How can an antibody cover a surface where exposed hydrophobic side chains lie among charged and polar ones? That is the problem at this site on an ACT domain-containing protein from Eubacteriales: burying the greasy parts also strips water from their neighbours, which then need new partners.

Target: MAIRQVSVFVENRPGKLHETLKMIADSGLNIRALSIAETKDFGILRLITSDTPKTIEVLSKESIINTTTVIAAKLEDRVGALCYVLDFLAQAEVNIEYIYAFTASEDFGAYVVIRVDDAQKAEEVLKAHNIPTLCEDDIKDI

Starting antibody Fv: VH: EVQLVESGGGLIQPGGSLRLSCAASGLTLSNNWMHWVRQAPGKGLEWVSVLYQSGNAAYADSVKGRFTISRNNSKNTLYLQMNSLRAEDTAIYYCARLARGGLDSWGQGTLVTVSS VL: DIQMTQSPSSVSASVGDRVTITCRASQGESNLVAWYQQKPGKAPQLLIYATDKLESGVPPRFSGSGSGTDFTLTITSLQPEDFASYYCQQIDLYLRLTFGGGTKVEIK

Backbone model:
Amino acid sequence: MAIRQVSVFVENRPGKLHETLKMIADSGLNIRALSIAETKDFGILRLITSDTPKTIEVLSKESIINTTTVIAAKLEDRVGALCYVLDFLAQAEVNIEYIYAFTASEDFGAYVVIRVDDAQKAEEVLKAHNIPTLCEDDIKDI
Amino acid sequence: EVQLVESGGGLIQPGGSLRLSCAASGLTLSNNWMHWVRQAPGKGLEWVSVLYQSGNAAYADSVKGRFTISRNNSKNTLYLQMNSLRAEDTAIYYCARLARGGLDSWGQGTLVTVSS
Amino acid sequence: DIQMTQSPSSVSASVGDRVTITCRASQGESNLVAWYQQKPGKAPQLLIYATDKLESGVPPRFSGSGSGTDFTLTITSLQPEDFASYYCQQIDLYLRLTFGGGTKVEIK
Repeated sequence: MAIRQVSVFVENRPGKLHETLKMIADSGLNIRALSIAETKDFGILRLITSDTPKTIEVLSKESIINTTTVIAAKLEDRVGALCYVLDFLAQAEVNIEYIYAFTASEDFGAYVVIRVDDAQKAEEVLKAHNIPTLCEDDIKDI
Repeated sequence: EVQLVESGGGLIQPGGSLRLSCAASGLTLSNNWMHWVRQAPGKGLEWVSVLYQSGNAAYADSVKGRFTISRNNSKNTLYLQMNSLRAEDTAIYYCARLARGGLDSWGQGTLVTVSS
Repeated sequence: DIQMTQSPSSVSASVGDRVTITCRASQGESNLVAWYQQKPGKAPQLLIYATDKLESGVPPRFSGSGSGTDFTLTITSLQPEDFASYYCQQIDLYLRLTFGGGTKVEIK
């Protein structure tokens, strides 16, 4: 089960990231995960929030946004948990484009966001190895 | 109200050079992603270049190495320096502002004709 | 590089008709598609951005839809002022633009 990441193009100048995050906060949206991919010319803020459709609506009024399919995979609270998950993807020859942490509370558990070249294959591999993944409805209830 | 006004077009021989200007009001060029888009007579729209807010740029392959986009912040004016002009560069040239995923403001265009 | 294939290249229609214009991107899953109207001798005007969002001041008879590689502009009841050329456009992750070839909507 894949989820949608919202990607926001952010100007590389003082205060612009803060303005974007403030719009999210003022709309009552909780950030579940974020990452910034920066170039010298601008940044791409990657977001998973409590309400993907609302995030799109709010941010599209003033920002250029795109959506991308990503996987949120559960990490067991033990040494090597991330490597354990990544080994299955590597054995299946799924290319990982990037990874970032989910900011969920301790009660929800630990998850990692993974962007891959083949999300369907990655989901099948993780399911076959009993690695839980989040869907869009799961993100709302955290 | 945003206004973009292009100027500097004209008739030029192949191999020549020309500089287009786009005077902006109602927006600050350094806070916006600005583009040049051209349209050959009777043809469709073709992207030419973007100027990032950083001052760096990207170009279409057809103009790379020959055209340079720039701005003067104190004059709030965008430029397109066109060198080594060819007949296929004949077009109306528009400056435009990219916002929210579309070019929401366009100038009226300026005609560049490259002919011997 | 992304290519945008727009069809049809022209359509003849009458006032009141429903007109559908399509664009296919050669790659990607994206909502960074815009649509423009251009009347003869005038600059293009933005109609739709981000696939389905209506620009301010654009009549609600215009709508956009699509996902993946296939995108559509629909005019639900053609008016006399809608006879014009229409272009789709996609934006990549480096803010480079690609336009479709255009569609001329003419009086039947």

Every structure and binding outcome here is computed rather than measured. Numbering is sequential along each chain. Antibody residues are marked VH or VL, and unmarked residues belong to the target. Each round is compared with the baseline, the best design so far.

## Round 1: VH 56

VH Asn56 hydrogen-bonds to target Asp41. How is the favourability of binding affected by changing VH asparagine 56 to isoleucine?

Result: It is predicted to fall sharply, and the baseline stays. No reliable bound structure emerges. Isoleucine's side chain cannot donate a hydrogen bond, which probably leaves the carboxylate short of a partner.

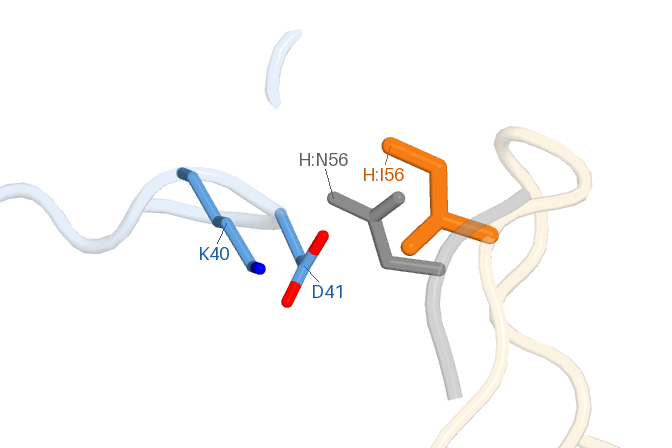
VH asparagine 56 (gray) to isoleucine (orange), with target Lys40 and Asp41 (blue). These views use one predicted model apiece and draw its polar contacts as dashes; the text goes by what most predictions agree on, which may be fewer bonds.

## Round 2: VH 31 and VL 31

VH Asn31 grazes Glu11 and Arg13, while VL Asn31 has a backbone hydrogen bond with Asn66. Is VH asparagine 31 to serine, with VL asparagine 31 to threonine, an improvement or a regression?

Result: Neither; predicted binding is on par, and the pair is dropped. The serine makes no lasting contact and the threonine only brushes Asn66. Gains and losses elsewhere may cancel.

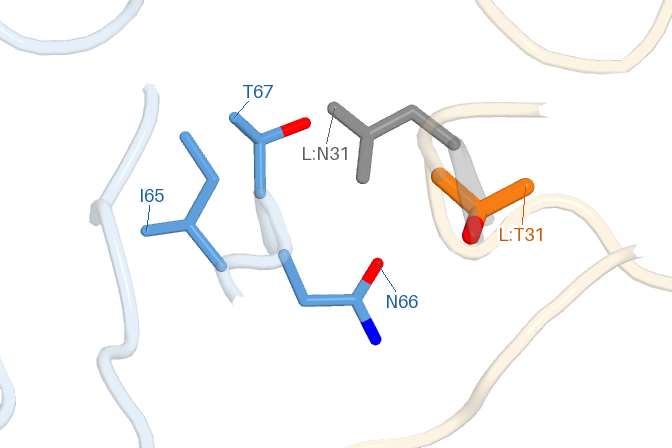
VL asparagine 31 to threonine, with target Ile65, Asn66 and Thr67.

## Round 3: VL 93

VL Leu93, in CDR-L3, lightly touches Phe9, Phe42, Ile44 and Asn66. How would VL leucine 93 to asparagine change the interaction?

Result: It is predicted to strengthen it, and this becomes the baseline. The asparagine settles against Ile44. A polar side chain may suit a spot where leucine finds little to pack against.

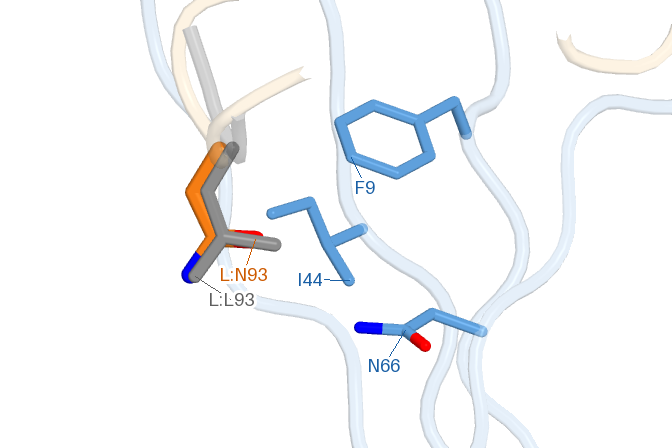
VL leucine 93 to asparagine, with target Phe9, Ile44 and Asn66.

## Round 4: VL 29 and 32

VL Glu29 hydrogen-bonds to Thr69 and forms a salt bridge with Arg115; VL Leu32 rests on Phe9, Ile64 and Asn66. Would VL glutamate 29 to histidine, with VL leucine 32 to histidine, hurt the antibody's grip?

Result: Yes, modelled binding is far weaker, so neither is kept. The complex cannot be placed with confidence. Losing the charge pair, the hydrophobic packing or both could be responsible.

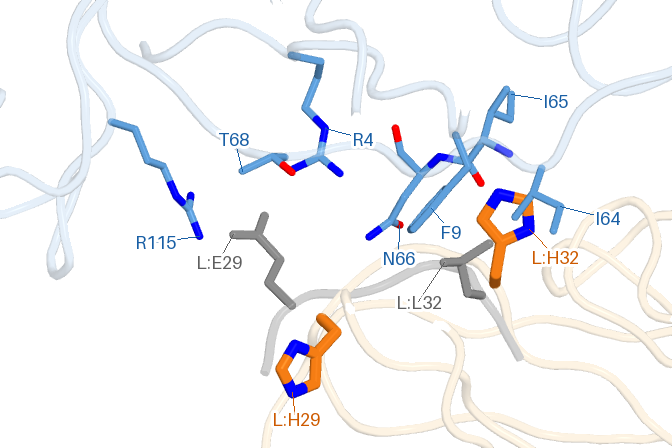
VL glutamate 29 and leucine 32 to histidine, laid onto the earlier pose, with target Phe9, Ile64, Asn66 and Arg115.

## Round 5: VL 32

VL Leu32 still lies against Phe9, Ile64 and Asn66. In which direction does binding move with VL leucine 32 to phenylalanine?

Result: No real change is predicted, and leucine stays. The ring packs against Ile56, Ile65, Asn66 and Thr67, but VL Glu29 and VL Asn31 each lose a hydrogen bond, perhaps offsetting that packing.

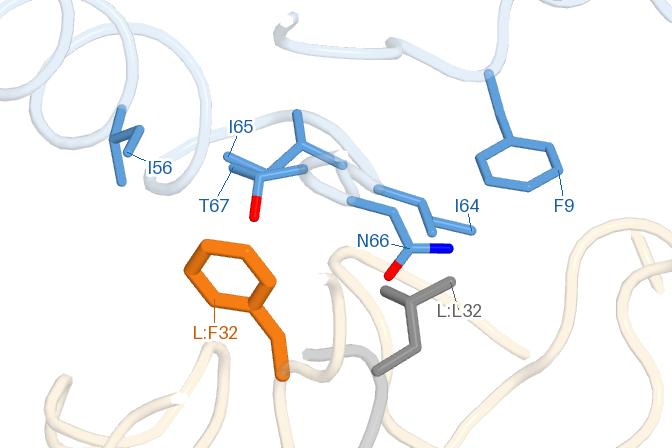
VL leucine 32 to phenylalanine, with target Phe9, Ile56 and Ile64 through Thr67.

## Round 6: VL 92

VL Asp92 only skims Phe9. With VL aspartate 92 to proline, is binding tightened or loosened?

Result: Loosened, by the look of the prediction, so aspartate stays. Proline makes faint contact with Phe9 and Asn66, while CDR-L1 loses hydrogen bonds to Thr69 and Asn66 and packing against Phe9. Its rigid backbone may disturb the neighbouring loop.

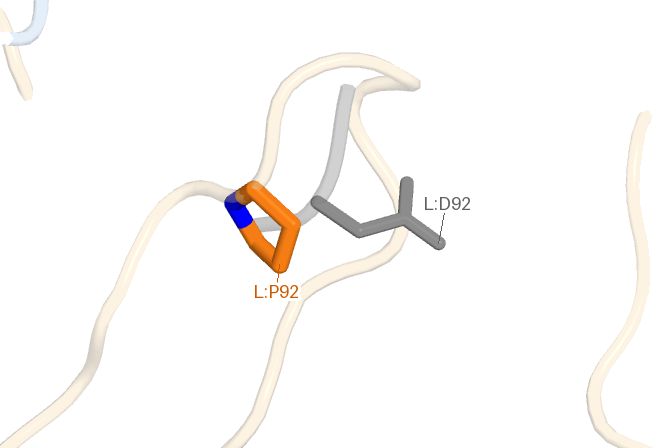
VL aspartate 92 to proline, with no target residue close enough to draw.

## Round 7: VL 53

VL Lys53, in CDR-L2, just reaches Ile56 and Ser60 on a target helix. How does VL lysine 53 to arginine affect the favourability of binding?

Result: It is computed to be essentially unaffected, and lysine stays. Arginine lies against Ser60 and hydrogen-bonds to it, but that bond may be worth little more than the bonds to water it replaces.

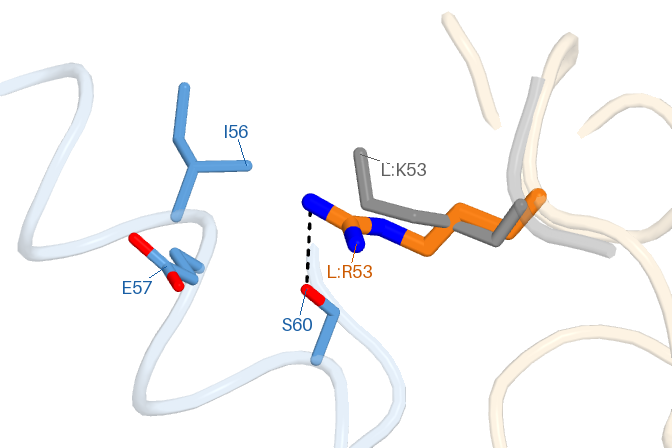
VL lysine 53 to arginine, with target Ile56, Glu57 and Ser60.

## Round 8: VH 54 and 56

VH Ser54 and VH Asn56, in CDR-H2, both hydrogen-bond to Asp41. Is VH serine 54 to asparagine, with VH asparagine 56 to lysine, an improvement or a regression?

Result: A large predicted regression, and the baseline stands. Both new residues touch Asp41, but neither hydrogen-bonds to it, and lysine forms no salt bridge. Donor geometry seems to matter more here than opposite charge.

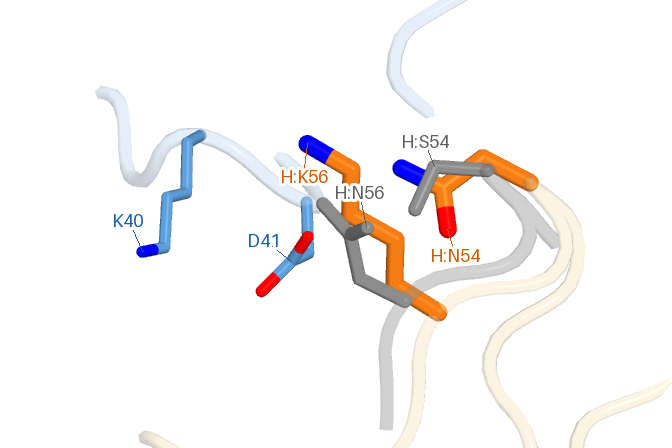
VH serine 54 to asparagine and VH asparagine 56 to lysine, with target Lys40 and Asp41.

## Round 9: VH 54

VH Ser54 keeps its hydrogen bond to Asp41 in the baseline. How would VH serine 54 to glutamate change the interaction?

Result: It is expected to weaken it greatly, so serine stays. No dependable pose is found. A likely cause is that a small donor gives way to a longer acid that repels Asp41.

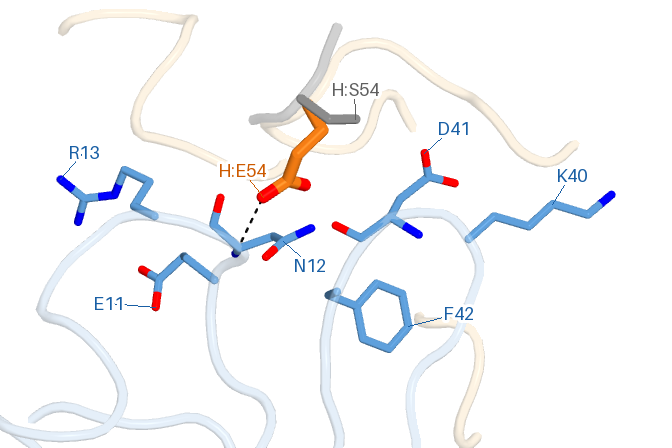
VH serine 54 to glutamate, with target Glu11, Arg13, Lys40 and Asp41.

## Round 10: VH 52

VH Tyr52 leans on Asp41 and Phe42. Would VH tyrosine 52 to glutamate hurt the grip?

Result: Yes, predicted binding is far weaker, and tyrosine is retained. The bound arrangement is uncertain, but glutamate presumably sacrifices aromatic packing while putting negative charge beside Asp41.

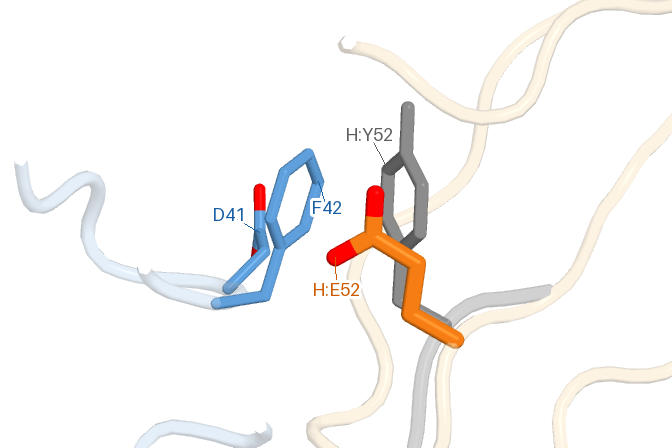
VH tyrosine 52 to glutamate, laid onto the earlier pose, with target Asp41 and Phe42.

## Round 11: VL 31

VL Asn31 has a backbone hydrogen bond with Asn66 and also bonds to Thr67. Which way does binding move with VL asparagine 31 to glycine?

Result: Upward: predicted binding improves, and glycine joins the baseline. It scarcely contacts Asn66 and Thr67, but VL Glu29 gains packing against Thr68 and Thr69. Glycine's own contacts do not explain the gain; its flexibility may let the loop settle better.

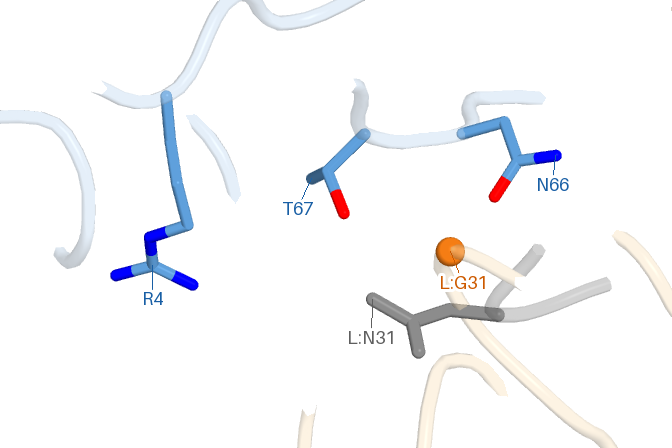
VL asparagine 31 to glycine, with target Arg4, Asn66 and Thr67.

## Round 12: VL 31

VL Gly31 sits lightly against Asn66 and Thr67. With VL glycine 31 to aspartate, is binding tightened or loosened?

Result: Greatly loosened in the prediction, so glycine stays. Aspartate gains a salt bridge with Arg4 and hydrogen bonds with Asn66 and Thr67, yet VL Glu29 loses its hold on Thr68 and Thr69. The new bonds may come at the price of a less favourable loop shape.

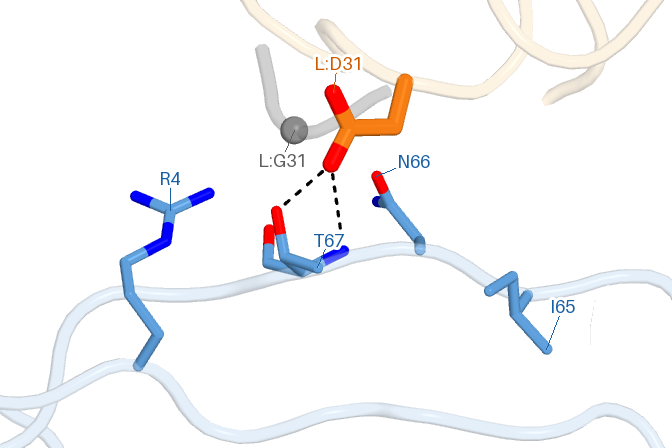
VL glycine 31 to aspartate, with target Arg4, Ile65, Asn66 and Thr67.

## Round 13: VL 30 and 91

VL Ser30 grazes Asn66, and VL Ile91 shares a backbone hydrogen bond with it. How is the favourability of binding affected by VL serine 30 to aspartate, with VL isoleucine 91 to phenylalanine?

Result: It is predicted to rise, and both enter the baseline. The aspartate makes a salt bridge and a backbone hydrogen bond with Arg4, and bonds to Thr69 as VL Glu29 lets go. The phenylalanine keeps the backbone bond and packs against Phe9, Ile64 and Asn66. Charge pairing and hydrophobic burial could both help, but their shares cannot be separated.

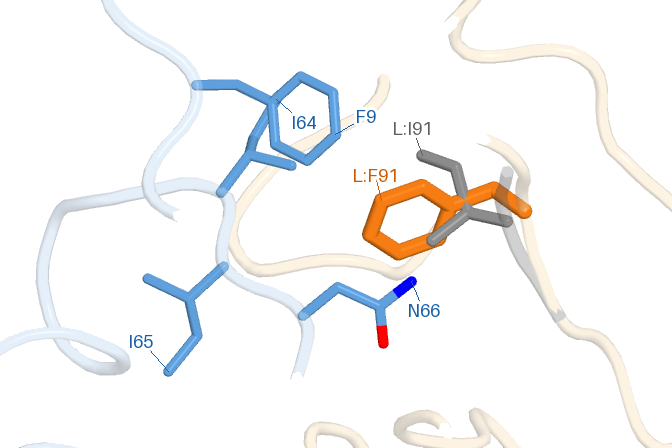
VL isoleucine 91 to phenylalanine, with target Phe9, Ile64, Ile65 and Asn66.

## Round 14: VH 54 and VL 95

VH Ser54 hydrogen-bonds to Asp41, and VL Leu95 rests on Phe9. Is VH serine 54 to valine, with VL leucine 95 to valine, an improvement or a regression?

Result: A large computed regression, with no trustworthy pose, so neither is kept. Losing the hydroxyl would fit the other substitutions at VH 54, though shortening VL 95 may also contribute.

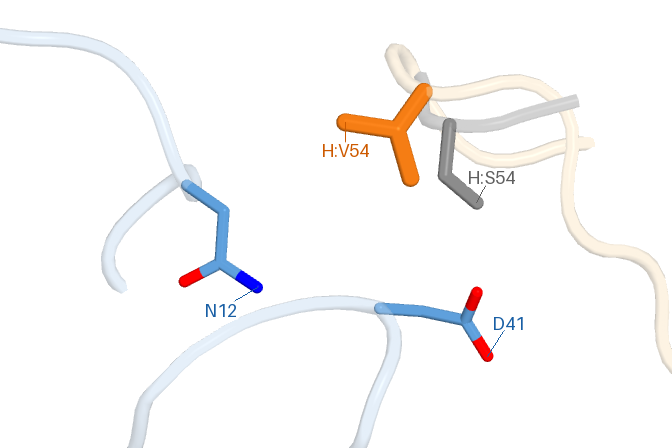
VH serine 54 to valine, laid onto the earlier pose, with target Asn12 and Asp41.

## Round 15: VL 91 and 93

VL Phe91 covers Phe9, Ile64 and Asn66, and VL Asn93 touches Ile44. How would VL phenylalanine 91 to glycine, with VL asparagine 93 to glutamate, change the interaction?

Result: The pair is predicted to weaken it and is dropped. Glycine retains only the backbone bond with Asn66. Glutamate still touches Ile44 and adds a salt bridge with Arg46, which apparently cannot make up for the missing ring.

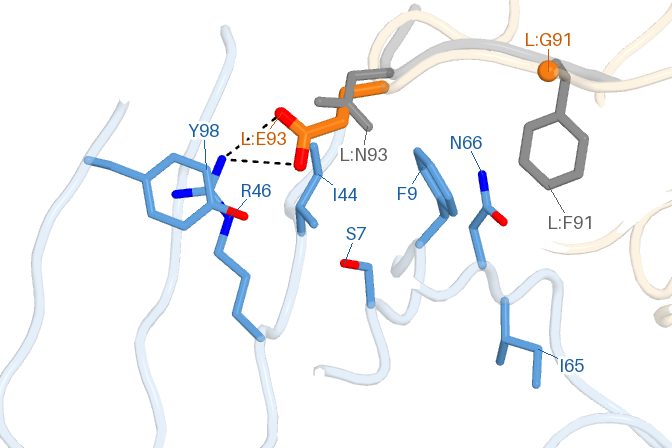
VL phenylalanine 91 to glycine and VL asparagine 93 to glutamate, with target Phe9, Ile44, Arg46 and Asn66.

## Round 16: VH 100 and VL 31

VH Arg100, in CDR-H3, lies along Ser60 and Lys61; VL Gly31 brushes Arg4, Asn66 and Thr67. Would VH arginine 100 to glutamine, with VL glycine 31 to aspartate, hurt the grip?

Result: Yes, modelled binding weakens, and the baseline holds. Glutamine touches Lys61 and hydrogen-bonds to its backbone, while aspartate only grazes Asn66 and Thr67. Round 12 makes the aspartate a suspect, but the glutamine is never tested alone.

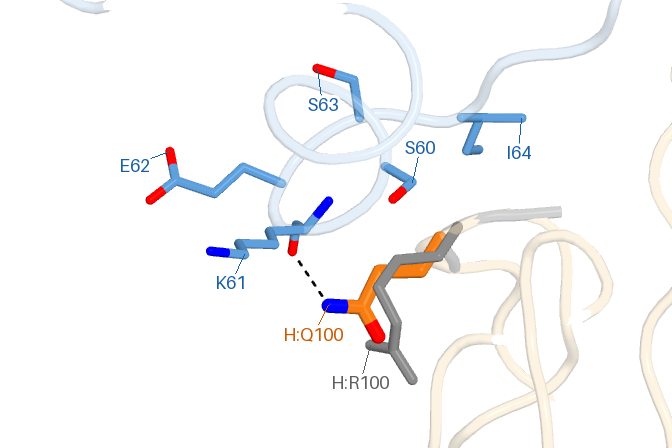
VH arginine 100 to glutamine, with target Ser60 through Ile64.

## Which design comes out best?

The round 13 design does, with far better predicted binding than the start. It carries four substitutions, all in VL: serine 30 to aspartate, asparagine 31 to glycine, isoleucine 91 to phenylalanine and leucine 93 to asparagine.

Final design: VH: EVQLVESGGGLIQPGGSLRLSCAASGLTLSNNWMHWVRQAPGKGLEWVSVLYQSGNAAYADSVKGRFTISRNNSKNTLYLQMNSLRAEDTAIYYCARLARGGLDSWGQGTLVTVSS VL: DIQMTQSPSSVSASVGDRVTITCRASQGEDGLVAWYQQKPGKAPQLLIYATDKLESGVPPRFSGSGSGTDFTLTITSLQPEDFASYYCQQFDNYLRLTFGGGTKVEIK

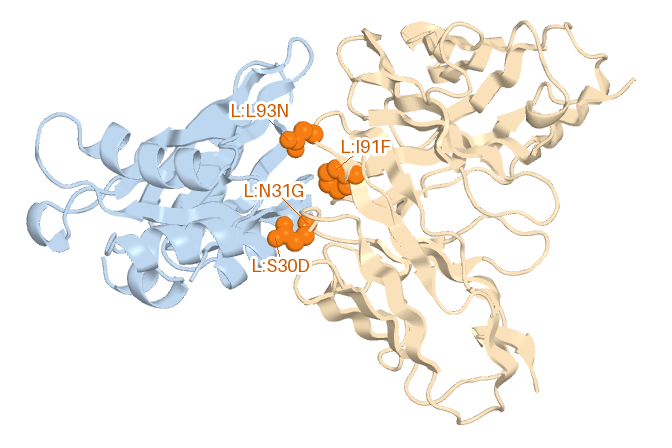
The final complex, with the target pale blue, the antibody pale orange and side chains that differ from the start as orange spheres.

## What does this target want from a binder?

Around target Asp41, the predictions favour short, neutral hydrogen-bond donors, VH Ser54 and VH Asn56, beside the aromatic VH Tyr52. Over Phe9, Phe42 and Ile64 they favour hydrophobic cover, supplied by VL Phe91 and VL Leu95 along with the untested VH Trp33 and VH Leu98. Beside Ile44, asparagine is preferred to leucine at VL 93. In CDR-L1, the favoured arrangement has an acid at VL 30 facing Arg4, glycine at VL 31, and leucine or phenylalanine at VL 32.

The predictions argue against acids near Asp41, replacing its hydrogen-bond partners, proline at VL 92 and aspartate at VL 31. An added salt bridge or hydrogen bond does not guarantee better predicted binding, so weigh each against what the surrounding loops give up.